# Side-chain replacements in a minibinder against a Desulfovibrionaceae universal stress protein

Target sequence: MSPQVETILLAVDFSEAAQYLAEYATIFAKGLGARLLVLYVSPSMNRYASLYVPPQSIRTLVDQILEGANRVMGEFMDARFADMAAEGRVEYGYAPEKILEVARKAGVDMIIMGTHGRRGVDRIPFGSVAEKVVKTATVPVLTVRPV

Starting binder sequence: SKEKFKKFIREYEKILDAAEKNLDNPETVDILIDIVNIMKIFLGLDKMEKQVKRTYELLLKSSLKTKDKAAIEFLKSAVKKGKKVPKEVIKELN

Backbone model:
């Protein structure tokens, strides 16, 4: 019996590569009749405490990041996926763990993500987030290299 | 609101102040890269030019102090992509 792909997780960081990732996610979702779960993981600010950043400053920054991320997600979903069975979600935390956690809880059958992480340098062929997701995921992971 | 944005700018400056006091800490580089990557989702980026410039300046200083080659490449990539990297930072990268 062949595997079935009913739900695809698309992990985005709203970089320039997000357009290329959205194109591939659309192709696969439409071709397989799958719904999309579009996920952005905002970085955890817990390590800011190591610089003795006041807790109020951290909370204010987190609030603004989440507000901005939800706005950008809404615009992205409207621009790219308005005519599709798709849901946008904003989380915060450690990206590899959060991607895998959301994929498990949502019953995701496939993950689509970029190969480059926060440092996004051309000389690094595979970012640490993508590496950890590929190594740990229990579902197929489609990695897209930005061009 | 204007008051909410002014409060955000004040708290953002406090984060930069903390980074400036900790330039030799490798966590400072990672934190500043995180901030650069999410700056575009902050409300009112056009009204944050001073803060954006200061963020890049501190990232360069911390990257040099910690000898973080990957962070230097991140900055070079930002220049190549036409990001609002200050001229002083671009000069130091060359």
């Amino acid at each position: 019996m062949s595997p079935q792909v009913e739900t695809i997780l698309l992990a985005v960081d709203f970089s320039e590569a997000a357009q290329y990732l959205a194109e591939y996610a659309t192709i696969f979702a439409k071709g397989l009749g799958a719904r999309l779960l579009v996920l952005y993981v905002s970085p955890s600010m817990n390590r800011y405490a190591s610089l003795y950043v006041p807790p109020q400053s951290i909370r204010t920054l987190v609030d603004q990041i989440l507000e901005g991320a939800n706005r950008v997600m809404g615009e992205f979903m409207d621009a790219r996926f308005a005519d599709m069975a798709a849901e946008g979600r904003v989380e915060y935390g450690y990206a590899p763990e959060k991607i895998l956690e959301v994929a498990r809880k949502a019953g995701v059958d496939m993950i689509i993500m970029g190969t480059h992480g926060r440092r996004g340098v051309d000389r690094i062929p595979f970012g640490s987030v993508a590496e950890k997701v590929v190594k740990t995921a229990t579902v197929p992971v489609l990695t897209v290299r930005p061009v | 609101s204007k008051e909410k944005f002014k409060k955000f700018i004040r708290e953002y400056e406090k984060i930069l102040d903390a980074a400036e006091k900790n330039l030799d800490n490798p966590e400072t580089v990672d934190i500043l890269i995180d901030i650069v990557n999410i700056m575009k989702i902050f409300l009112g980026l056009d009204k944050m030019e001073k803060q954006v410039k200061r963020t890049y300046e501190l990232l360069l200083k911390s990257s040099l102090k910690t000898k973080d080659k990957a962070a230097i490449e991140f900055l070079k990539s930002a220049v190549k992509k036409g990001k609002k990297v200050p001229k002083e930072v671009i000069k130091e990268l060359n």

The site on the universal stress protein combined a largely nonpolar surface (Phe14, Tyr40, Tyr48, Leu51, Leu61, Ile65) with basic loop residues (Arg47, Arg118, Arg119). The 94-residue binder met it mainly through helices 1 and 2. All structures and changes in binding were computed, and none was checked by experiment.

## Step 1: lysine 40 to threonine

Binder Lys40, in helix 2, lay against target Phe14 and hydrogen-bonded to its backbone. With threonine, computed binding was about the same, and the starting design was retained. Thr40 made no lasting contact, but binder Ile41 and Phe42 reached Phe14, possibly compensating.

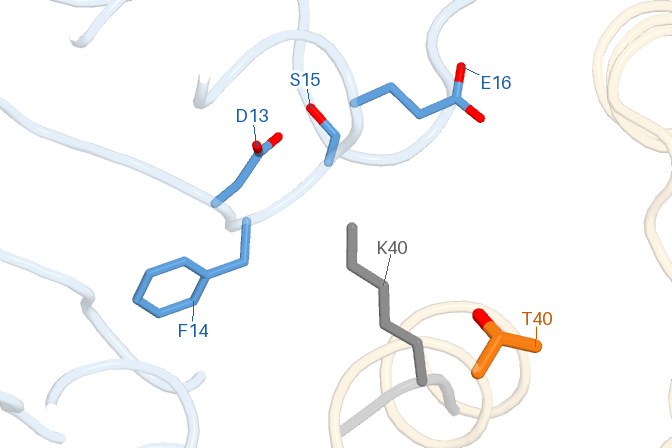
Lysine 40 to threonine, with the old side chain gray, the new one orange, and target Asp13, Phe14, Ser15 and Glu16 blue. These views use one predicted model apiece and draw its polar contacts as dashes; the text follows the consensus of the predictions, so the two can differ.

## Step 2: isoleucine 38 to serine

Binder Ile38, in helix 2, touched target Ile65. Serine made the modelled interaction stronger and was carried forward. It still touched Ile65, while binder Asp34 gained contact with target Met45 and a hydrogen bond to target Tyr48. The smaller side chain may have let helix 2 settle better, although contacts with target Leu51 were lost.

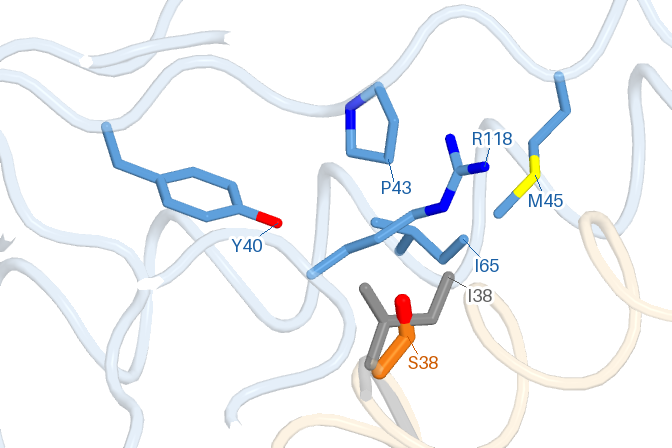
Isoleucine 38 to serine, with target Tyr40, Pro43, Met45, Ile65 and Arg118.

## Step 3: isoleucine 15 to leucine, asparagine 37 to leucine, phenylalanine 42 to histidine

Binder Ile15 (helix 1) touched target Val53, Ser57 and Leu61; Asn37 (helix 2) grazed target Arg118 and Arg119; and Phe42 (loop) met target Leu61 and Ile65. Computed binding went down sharply, and all three replacements were discarded. Leu15 kept only Leu61, His42 kept only Ile65, and Leu37 rested against Arg118. Thinner nonpolar packing was a plausible cause, but no single replacement could be blamed.

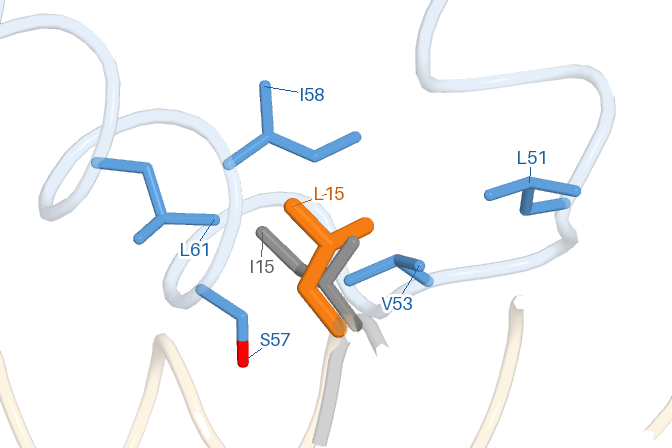
Isoleucine 15 to leucine, with target Val53, Ser57 and Leu61.

## Step 4: glutamate 73 to glutamine

Binder Glu73, in helix 4, only brushed target Arg123. The calculation was indifferent to removing its charge, so glutamate stayed. Gln73 made similarly faint contact with target Val121, suggesting a peripheral position.

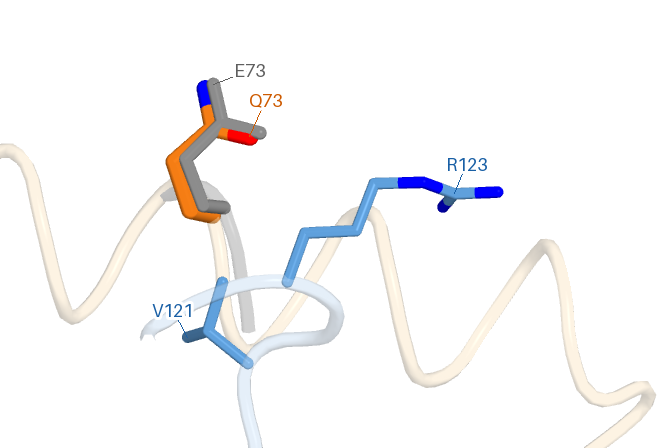
Glutamate 73 to glutamine, with target Val121 and Arg123.

## Step 5: aspartate 68 to tyrosine

Asp68, in a binder loop, made marginal contact with target Arg119. Tyrosine left computed binding essentially level and was not kept. The ring found no steady partner, and the binder shifted. Its Ser38 gained a hydrogen bond to target Arg118 while its Asp34 lost one to target Tyr48, perhaps an even trade.

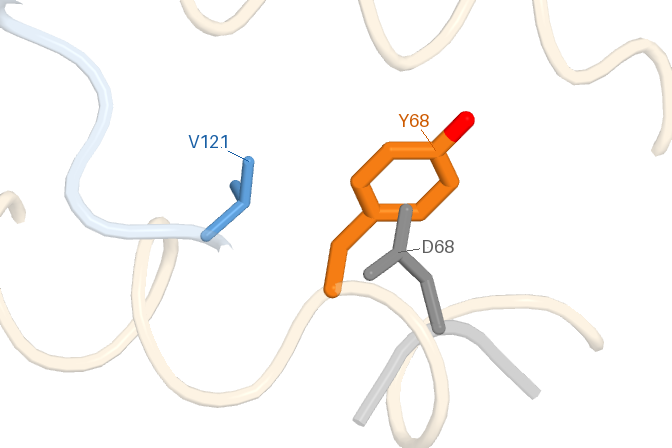
Aspartate 68 to tyrosine, with target Val121 and the old binder overlaid on the new pose.

## Step 6: alanine 18 to serine

Binder Ala18, in helix 1, sat against target Val53. The modelled interaction hardly changed, and alanine remained. Serine held the same contact without a new hydrogen bond to the target, so either small residue appeared to fit.

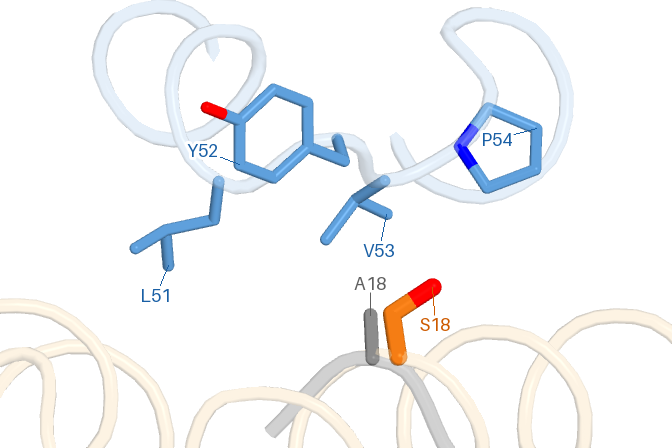
Alanine 18 to serine, with target Leu51, Tyr52, Val53 and Pro54.

## Step 7: isoleucine 31 to glutamine

Binder Ile31, in helix 2, leaned on target Tyr48. Glutamine was neither favored nor disfavored and was set aside. It touched target Tyr48 and Leu51 and hydrogen-bonded to Ser50 and the Arg47 backbone. Binder Asp34, however, lost target Met45 and its bond to Tyr48, which may have cancelled those gains.

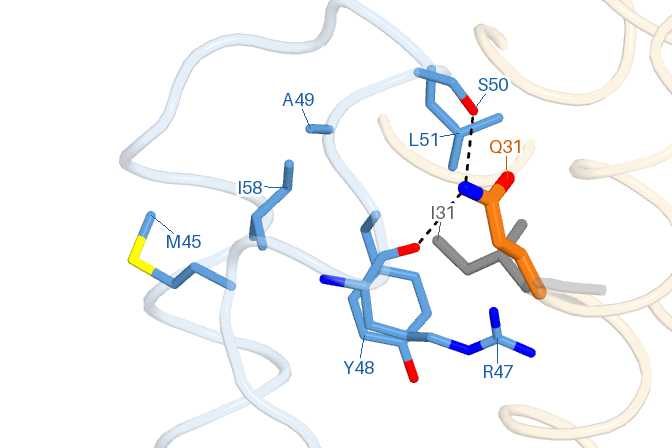
Isoleucine 31 to glutamine, with target Arg47, Tyr48, Ser50 and Leu51.

## Step 8: isoleucine 31 to glutamate

The same isoleucine beside target Tyr48 next became an acid. The modelled interaction got weaker, so isoleucine stayed. Glu31 touched Tyr48 without forming glutamine's hydrogen bonds, and binder Asp34 again lost its links to target Met45 and Tyr48. A charge near the binder's own Asp30 and Asp34 was probably an added cost.

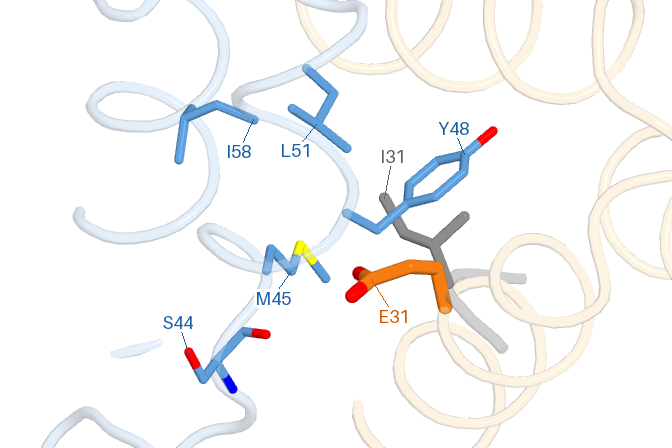
Isoleucine 31 to glutamate, with target Met45, Tyr48 and Leu51.

## Step 9: isoleucine 41 to phenylalanine

Binder Ile41, at the end of helix 2, contacted target Ile65, Ala69 and Val72. Computed binding went up, and phenylalanine joined Ser38 in the best design so far. The ring kept those partners and added target Phe14, Tyr40 and Gly68, apparently filling a pocket between the target's helix and its aromatic residues more completely.

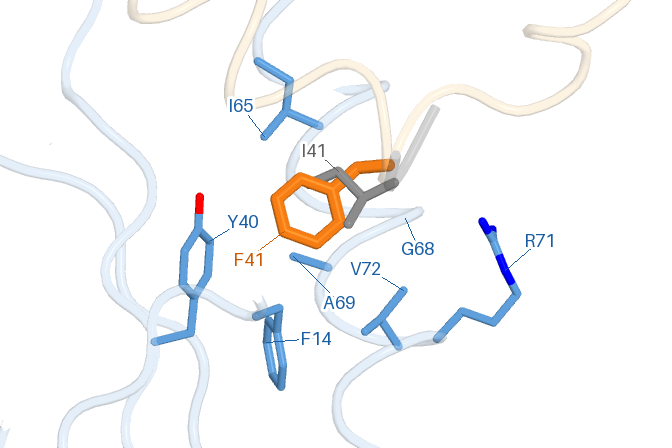
Isoleucine 41 to phenylalanine, with target Phe14, Tyr40, Ile65, Gly68, Ala69 and Val72.

## Step 10: isoleucine 31 to methionine, leucine 43 to alanine, alanine 70 to glycine

Binder Ile31 now touched target Tyr48 and Leu51, Leu43 (loop) made a backbone hydrogen bond to target Gln64, and Ala70 (helix 4) skimmed target Arg119. The calculation favored the combination, and all three were carried forward. Met31 additionally reached target Val53, binder Asn22 bonded to the backbone of target Leu51, and Ala43 and Gly70 preserved the earlier contacts. Flexible, nonpolar methionine may have suited this patch, but its contribution was not isolated.

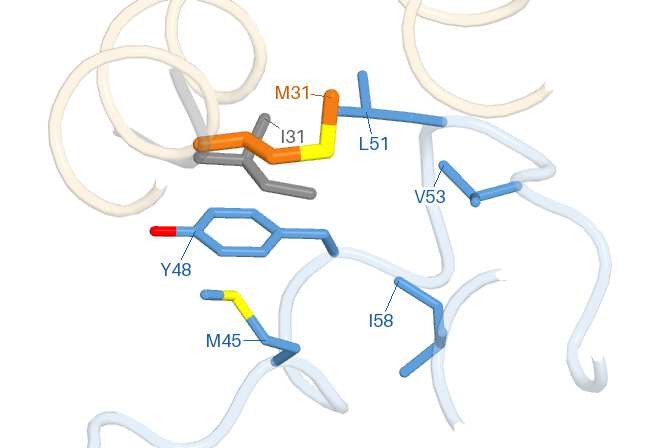
Isoleucine 31 to methionine, with target Tyr48, Leu51 and Val53.

## Step 11: phenylalanine 41 to tryptophan

Binder Phe41 nestled among target Phe14, Tyr40, Ile65, Gly68, Ala69 and Val72. Tryptophan was disfavored by the calculation and dropped. It kept all those neighbors and hydrogen-bonded to Tyr40, but a backbone hydrogen bond to target Arg71 disappeared. The larger ring may have been too bulky to sit comfortably.

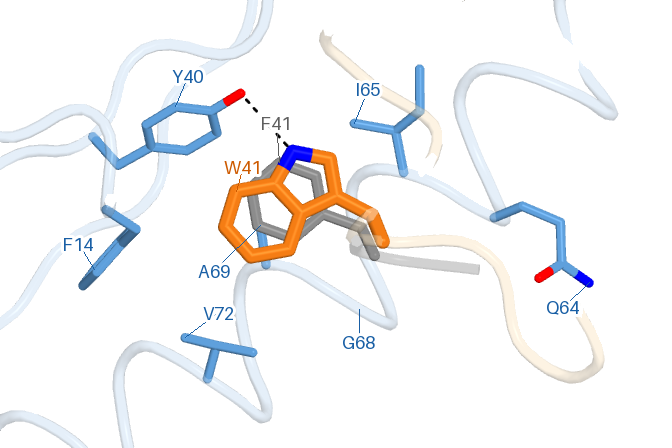
Phenylalanine 41 to tryptophan, with target Phe14, Tyr40, Ile65 and Val72.

## Step 12: aspartate 34 to glutamate

Binder Asp34, in helix 2, touched target Pro43 and Met45, formed salt bridges with Arg47 and Arg118, and hydrogen-bonded to Tyr48. Computed binding barely moved, and aspartate was retained. Glu34 kept only Pro43 and Met45; the contacts did not explain why losing the polar links cost so little.

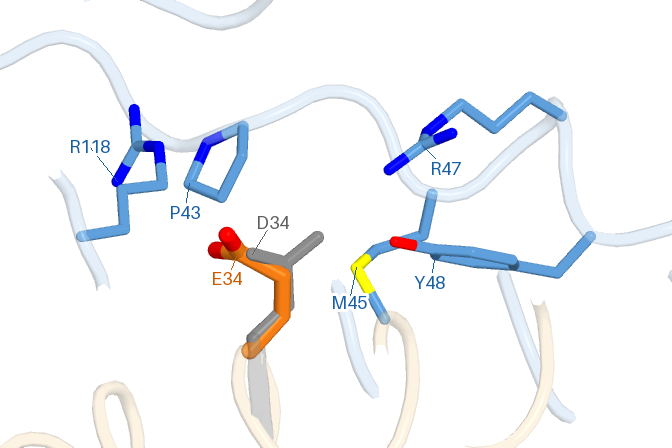
Aspartate 34 to glutamate, with target Pro43, Met45, Arg47, Tyr48 and Arg118.

## Step 13: phenylalanine 42 to tyrosine

Binder Phe42 rested on target Leu61. The modelled interaction was about as strong with tyrosine, leaving the best design so far unchanged. The ring still met Leu61, and its hydroxyl seemed to add nothing.

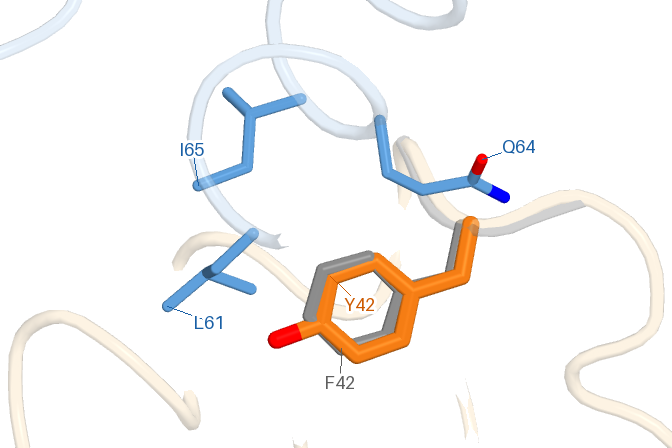
Phenylalanine 42 to tyrosine, with target Leu61, Gln64 and Ile65.

## Step 14: phenylalanine 41 to lysine

Binder Phe41, spanning from target Phe14 to Val72, gave way to a charged chain. Computed binding went down, and lysine was rejected. It hydrogen-bonded to target Tyr40 but lost Phe14 and Val72, while binder Lys40 lost contacts with target Asp13 and Phe14. The pocket likely penalized both the charge and the poorer filling.

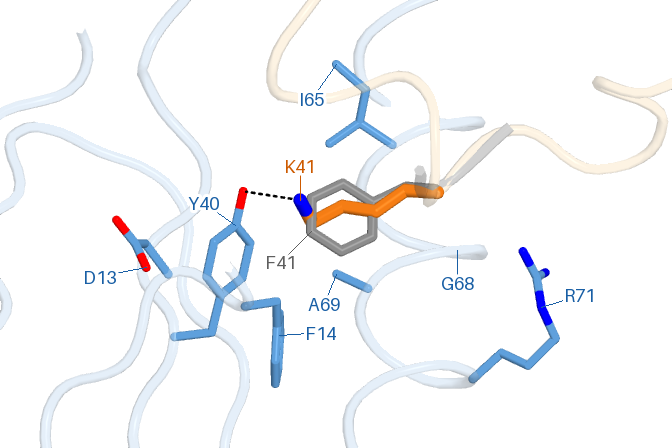
Phenylalanine 41 to lysine, with target Asp13, Phe14, Tyr40 and Ile65.

## Step 15: phenylalanine 41 to isoleucine

Binder Phe41, which touched both the helical and aromatic walls of the pocket, reverted to the starting residue. This weakened the modelled interaction, so phenylalanine stayed. Isoleucine held the helical wall but missed target Phe14 and Tyr40, supporting the reading of step 9.

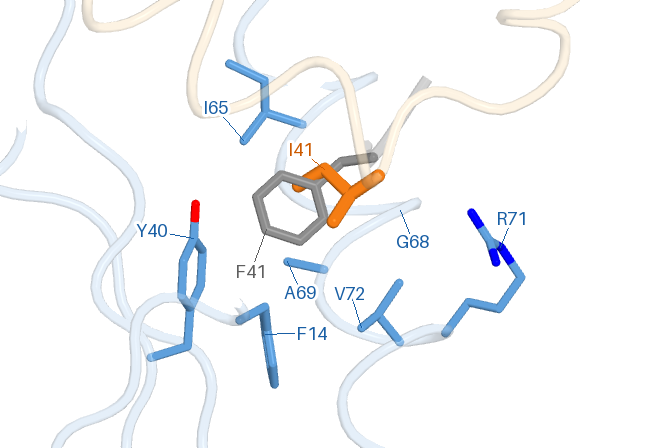
Phenylalanine 41 to isoleucine, with target Phe14, Tyr40, Ile65 and Val72.

## Step 16: glutamate 73 to tryptophan

In the best design so far, binder Glu73 formed a salt bridge with target Arg123. Tryptophan made no appreciable difference to computed binding and was not adopted. It lay against target Val121 instead, perhaps a contact of similar worth.

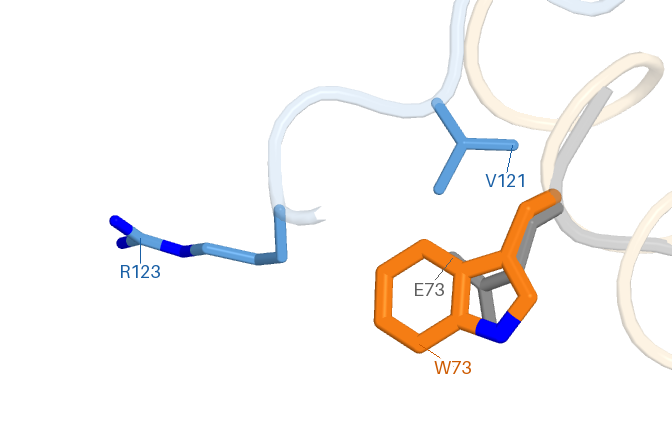
Glutamate 73 to tryptophan, with target Val121 and Arg123.

## Step 17: glutamate 73 to tyrosine

Binder Glu73, still paired with target Arg123, was exchanged for another aromatic residue. The calculation showed no clear preference, and glutamate remained. Tyrosine also turned to target Val121, consistent with a tolerant edge position.

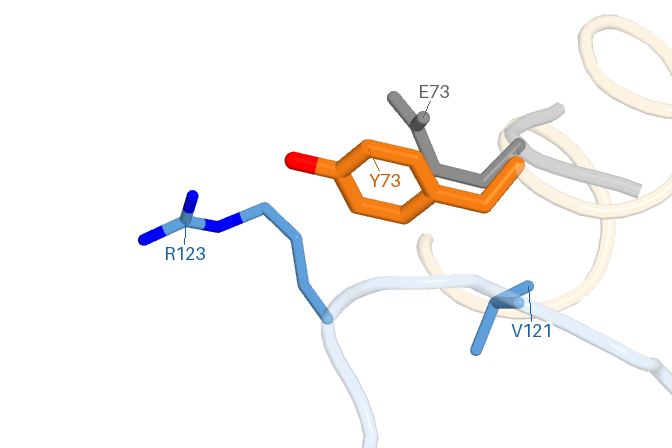
Glutamate 73 to tyrosine, with target Val121 and Arg123.

## The resulting design and the target's preferences

The best design overall came from step 10: SKEKFKKFIREYEKILDAAEKNLDNPETVDMLIDIVNSMKFFAGLDKMEKQVKRTYELLLKSSLKTKDKGAIEFLKSAVKKGKKVPKEVIKELN

It carried Met31, Ser38, Phe41, Ala43 and Gly70, and its modelled interaction was far stronger than that of the start, with a confidently predicted interface.

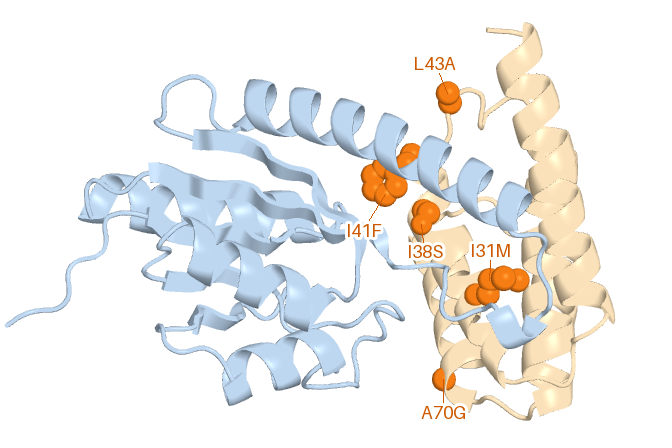
The whole final complex, with the target pale blue, the binder pale orange, and side chains that differ from the start as orange spheres.

The predictions favored an interface centered on binder helix 2: phenylalanine at 41 to reach target Phe14 and Tyr40, small serine at 38 beside target Ile65, and an uncharged residue at 31 against target Tyr48, with methionine favored as part of a combination. Nonpolar binder Phe8, Ile15 and Phe42 covered target Leu61. Binder Asp30 and Asp34 paired with the target's arginines, although glutamate served about as well at 34.

The replacements tried at binder positions 18, 40, 68 and 73 made little predicted difference, as did tyrosine at 42. The calculation disfavored isoleucine, tryptophan or lysine at 41, glutamate at 31, and especially Leu15, Leu37 and His42 together. In the pocket around position 41, it favored a well-fitting nonpolar ring over side chains that offered a new hydrogen bond.